Client: A histidine on the target, FucIase from Actinomycetes, hydrogen-bonds to my minibinder through both its ring and its backbone.

The target sequence is: MARIGVSSISDGRDFVARDLVGHIDDATTALAEALRKEGHEVIVAPEIVWTNELATSQARWLADRRPDLTIFNYAVWAFPHFTMLAAEATPGPLLLMANIDPAQPGMVGMLAGGGGLDQIGRVHSRAWGDIEDPAVRGRVLT

The starting binder is: SREEIEEAYYYINMDYLGLTGALKYIEENRDEPYIKIIRKIPLDEIKEEHKKVKEIREELIKLLNQ

Consultant: That is target H81, paired with binder D15. Every structure and binding effect here is a computational prediction, not a measurement.

Client: The first candidate has Y10K and D44P. Binder Y10, in helix 1, hydrogen-bonds to target E88; D44, in helix 2, has no lasting contact.

Consultant: The pair is predicted to be advantageous and becomes the baseline, the design to build on. K10 only grazes target L85, and P44 stays clear. The E88 bond seems dispensable, but the contacts don't explain the gain.

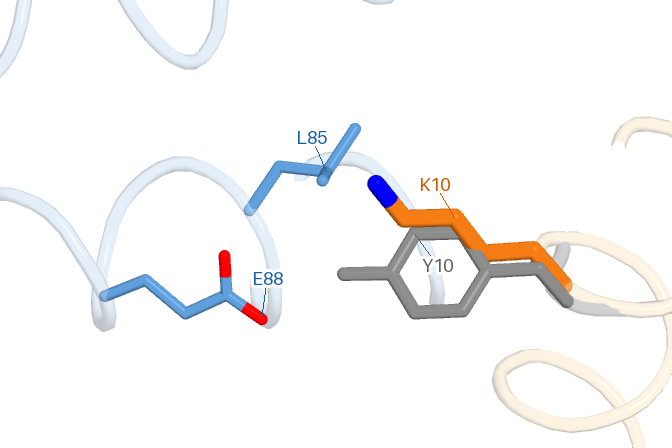
Y10K beside target L85 and E88, with the old side chain gray, the new orange and target residues blue. The close-ups each come from a single predicted structure, whose polar contacts are dashed; the discussion ignores those that don't recur across predictions.

Client: What about K10A with I46R? Binder K10 brushes target L85, and I46 rests on target V108.

Consultant: Predicted binding is much weaker. A10 loses contact, while R46 keeps V108 and reaches target W77 but approaches target R13. Repulsion between positive charges may contribute.

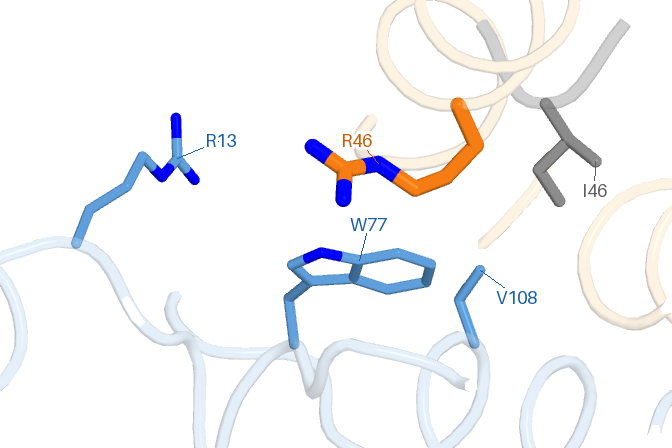
I46R with target R13, W77 and V108.

Client: And L17F with I35T? Binder L17 lies against target Q119, while I35 skims target L111.

Consultant: They are predicted to be very damaging. F17 retains Q119 and T35 meets target W128, but binder M14 loses target L85. The bulky ring may displace helix 1, although either substitution could be responsible.

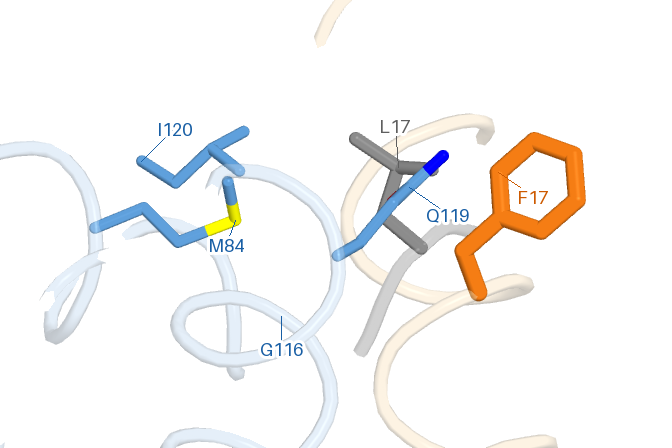
L17F among target M84, G116, Q119 and I120.

Client: Next come Y34Q and E49M, in helix 2. Y34 sits against target M107 and W128; E49 has no regular partner.

Consultant: Predicted binding is much stronger, so both join the baseline. Q34 keeps those neighbors and adds target I100, while M49 settles against target W77. Methionine suits an aromatic face, and slimmer glutamine may fit better, but their contributions can't be separated.

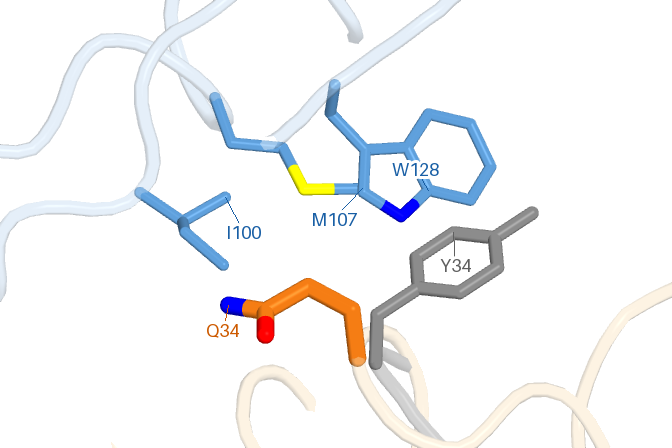
Y34Q with target I100, M107 and W128.

Client: How do A22T and Y25D fare? Both original residues touch target L111, and Y25 also meets target R126.

Consultant: The candidate is predicted to be highly damaging. T22 hydrogen-bonds to the target backbone, and D25 forms a salt bridge with R126 but sits near negatively charged target D118. Repulsion and lost hydrophobic packing probably outweigh the new polar contacts.

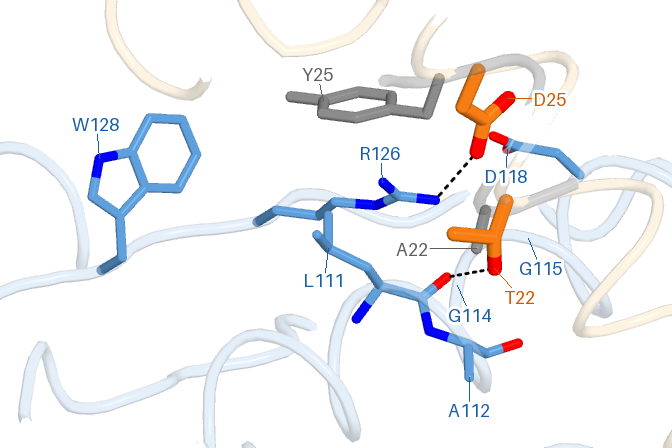
Y25D and A22T near target L111, A112, D118 and R126.

Client: Suppose those same residues on target L111 change through A22S and Y25F?

Consultant: Predicted binding is about unchanged, and the baseline stays. Both keep their contacts, with F25 adding target W128. That suggests the tyrosine hydroxyl is unnecessary.

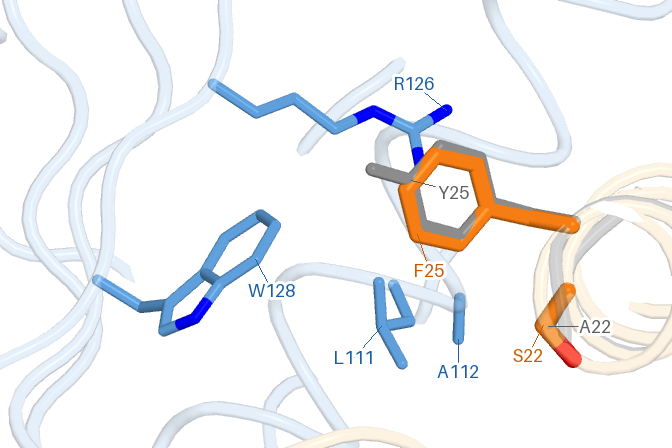
Y25F and A22S beside target L111, A112, R126 and W128.

Client: Consider D15E with L17A. Binder D15 lies against target P80 while bonding to H81, and L17 touches target Q119.

Consultant: Much weaker binding is predicted. Both replacements keep their partners, yet binder M14 loses target L85 and binder Y25 loses target R126. The longer acid may shift the helix, or alanine may fill too little space.

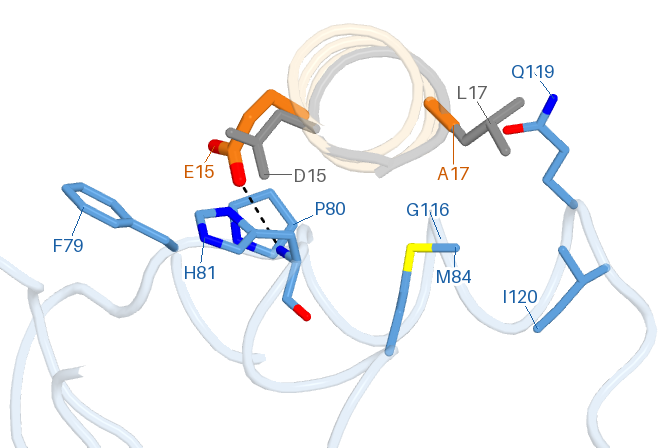
D15E and L17A with target P80, H81 and Q119.

Client: What of K10R, at the lysine grazing target L85, with L17F beside target Q119?

Consultant: Together they are predicted to be very damaging. R10 gains a salt bridge to target E88 and F17 keeps Q119, but packing elsewhere along helix 1 is lost. Both candidates containing F17 suffer, which casts suspicion on the ring without isolating it.

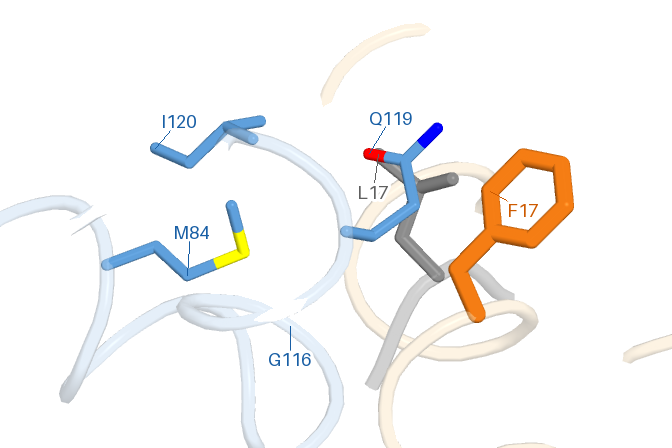
L17F near target M84, G116, Q119 and I120.

Client: Then G18P and I46P? Binder G18 lightly touches target P80, L111, A112, G115 and G116; I46 contacts target V108.

Consultant: Predicted binding is far weaker, and no reliable bound arrangement emerges. Proline removes a backbone hydrogen-bond donor and could distort either helix; at position 18 it may also crowd the target.

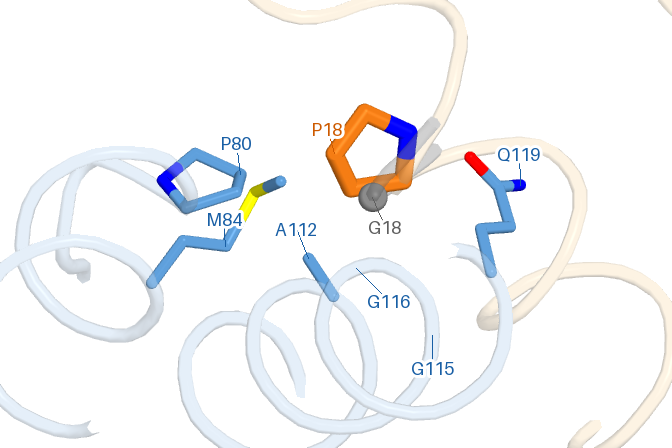
G18P with target P80, A112, G115 and G116.

Client: How about M14K with G18S? Binder M14 nestles against target H81, M84 and L85, and G18 skims the neighboring surface.

Consultant: This is predicted to be severely damaging, with the binder's placement left uncertain. Burying lysine's charge could be costly, and even serine may be too large at position 18.

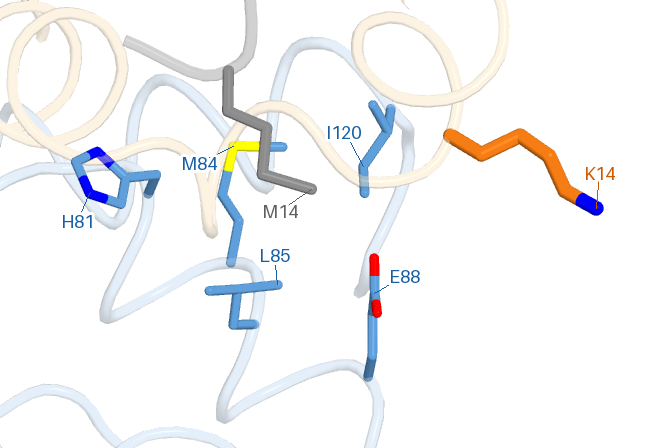
M14K laid onto the earlier design's pose, near target H81, M84 and L85.

Client: Another candidate combines K10F and M14A. Both old residues reach target L85, with M14 also on H81 and M84.

Consultant: Binding is expected to be much weaker. F10 leans on L85, but A14 and binder Y11 both lose it. The added ring apparently cannot make up for methionine's reach.

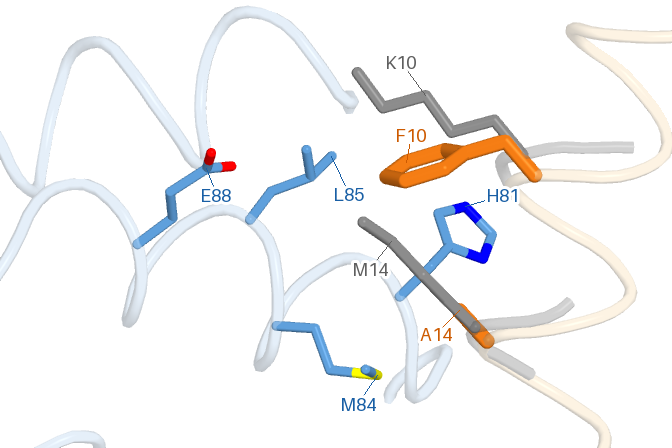
M14A and K10F with target H81, M84, L85 and E88.

Client: And M14H at that patch, plus Q34M, where glutamine touches target I100, M107 and W128?

Consultant: The prediction is strongly damaging. H14 loses target L85, and M34 loses W128. A rigid, polar ring may follow the hydrophobic surface less well than methionine, though position 34 could share the blame.

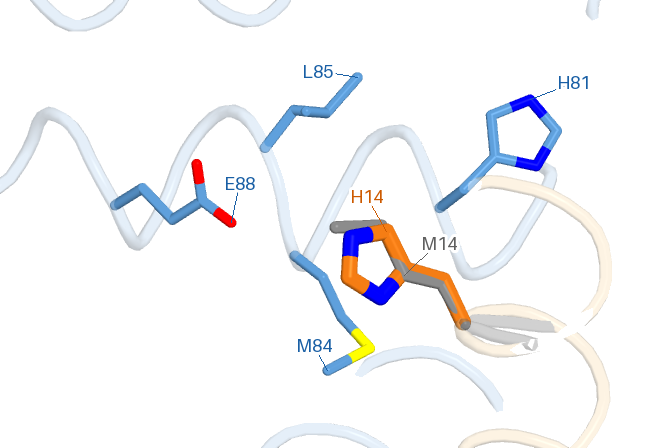
M14H beside target H81, M84, L85 and E88.

Client: What happens with L17M and A22E, whose original residues contact target Q119 and L111 respectively?

Consultant: They are predicted to be tolerated, with no clear gain, so neither is kept. M17 adds target M84 and I120, and E22 adds target V108 and A112, while binder I26 loses L111. Flexibility probably lets both fit.

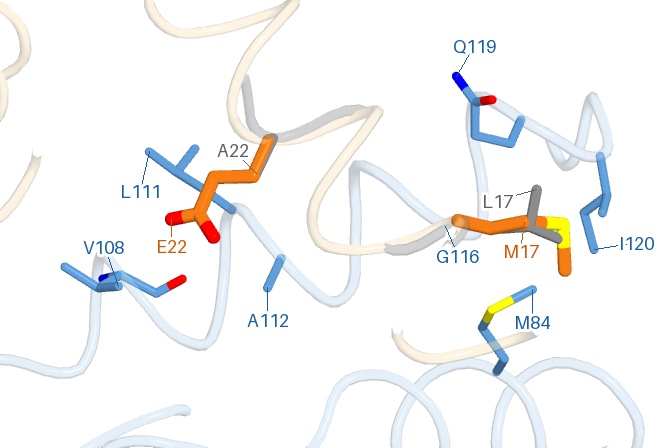
L17M and A22E among target M84, V108, L111, A112, Q119 and I120.

Client: Take E32K and Q34E. Binder E32, in the loop, grazes target W128; Q34 meets target I100, M107 and W128.

Consultant: Predicted binding becomes much weaker. K32 has no lasting contact, E34 loses I100, and binder I38 loses M107. Glutamate resembles glutamine in shape, so its charge may be the difficulty on this nonpolar patch, though E32K could also matter.

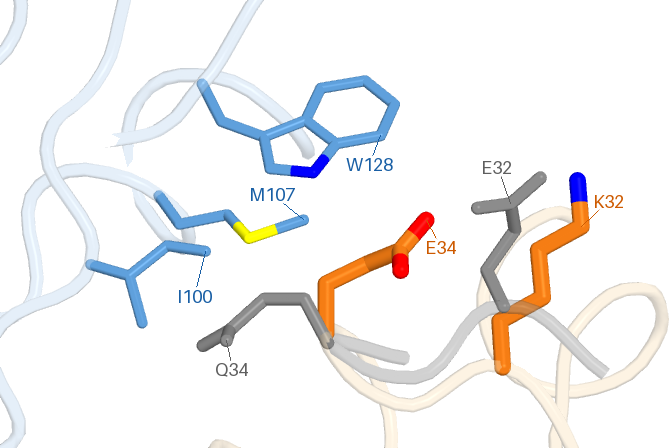
Q34E and E32K with target I100, M107 and W128.

Client: What about M14N, facing target H81, M84 and L85, with Q34L, facing target I100, M107 and W128?

Consultant: These substitutions are predicted to be very damaging. L34 preserves its partners, whereas N14 misses L85. Asparagine is plausibly too short and polar, echoing the loss with alanine and histidine.

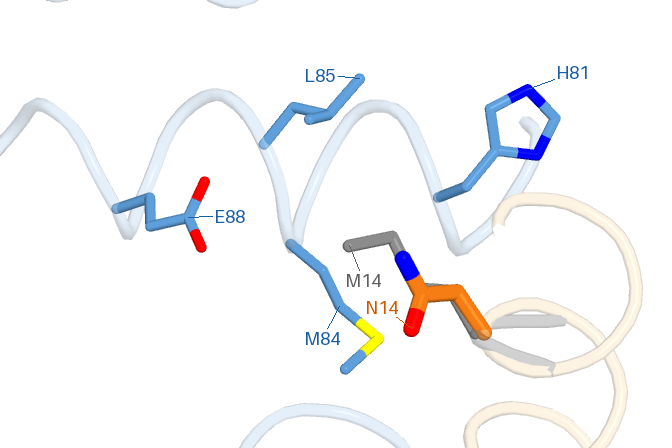
M14N near target H81, M84, L85 and E88.

Client: And Y11R with L17V? Binder Y11 spans target N52, H81 and L85, while L17 meets target Q119.

Consultant: Far weaker binding is predicted. R11 retains only H81; V17 still touches Q119. Arginine probably cannot reproduce the ring's broad packing, and valine is less comfortable in a helix than leucine.

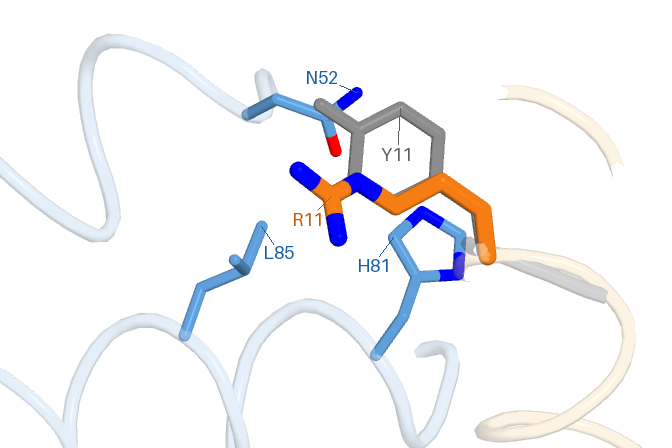
Y11R with target N52, H81 and L85.

Client: Which design comes out best overall?

Consultant: The baseline carrying Y10K, Y34Q, D44P and E49M. Its predicted binding is much stronger than the starting binder's, and its interface is modelled with confidence.

Its sequence is: SREEIEEAYKYINMDYLGLTGALKYIEENRDEPQIKIIRKIPLPEIKEMHKKVKEIREELIKLLNQ

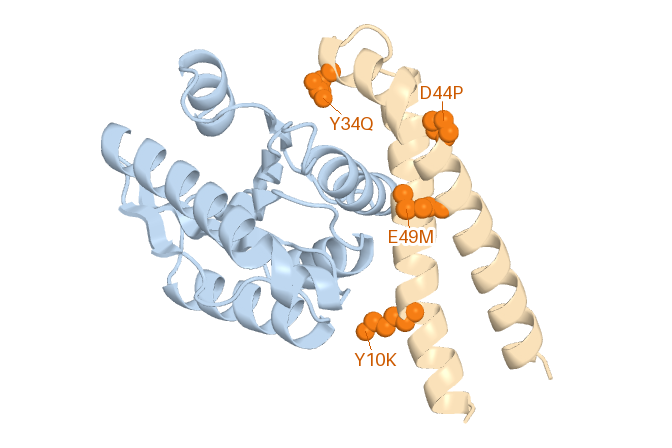
The final complex, with the target pale blue, the binder pale orange and side chains differing from the start as orange spheres.

Client: So what does this target want from a binder?

Consultant: On helix 1, the predictions favor aromatic Y11 and long, nonpolar M14 around target H81 and L85, with D15 bonding to H81. They favor leucine or methionine at 17, glycine at 18, and an aromatic ring at 25 against target L111 and R126. Position 22 accepts alanine, serine or glutamate.

On helix 2, they favor neutral Q34 on target I100, M107 and W128, nonpolar I46 on target V108, and M49 on target W77.

They disfavor like charges near target R13 or D118, prolines at 18 and 46 together, and trading hydrophobic packing for salt bridges. Because the substitutions come in pairs, each single-position preference remains an inference.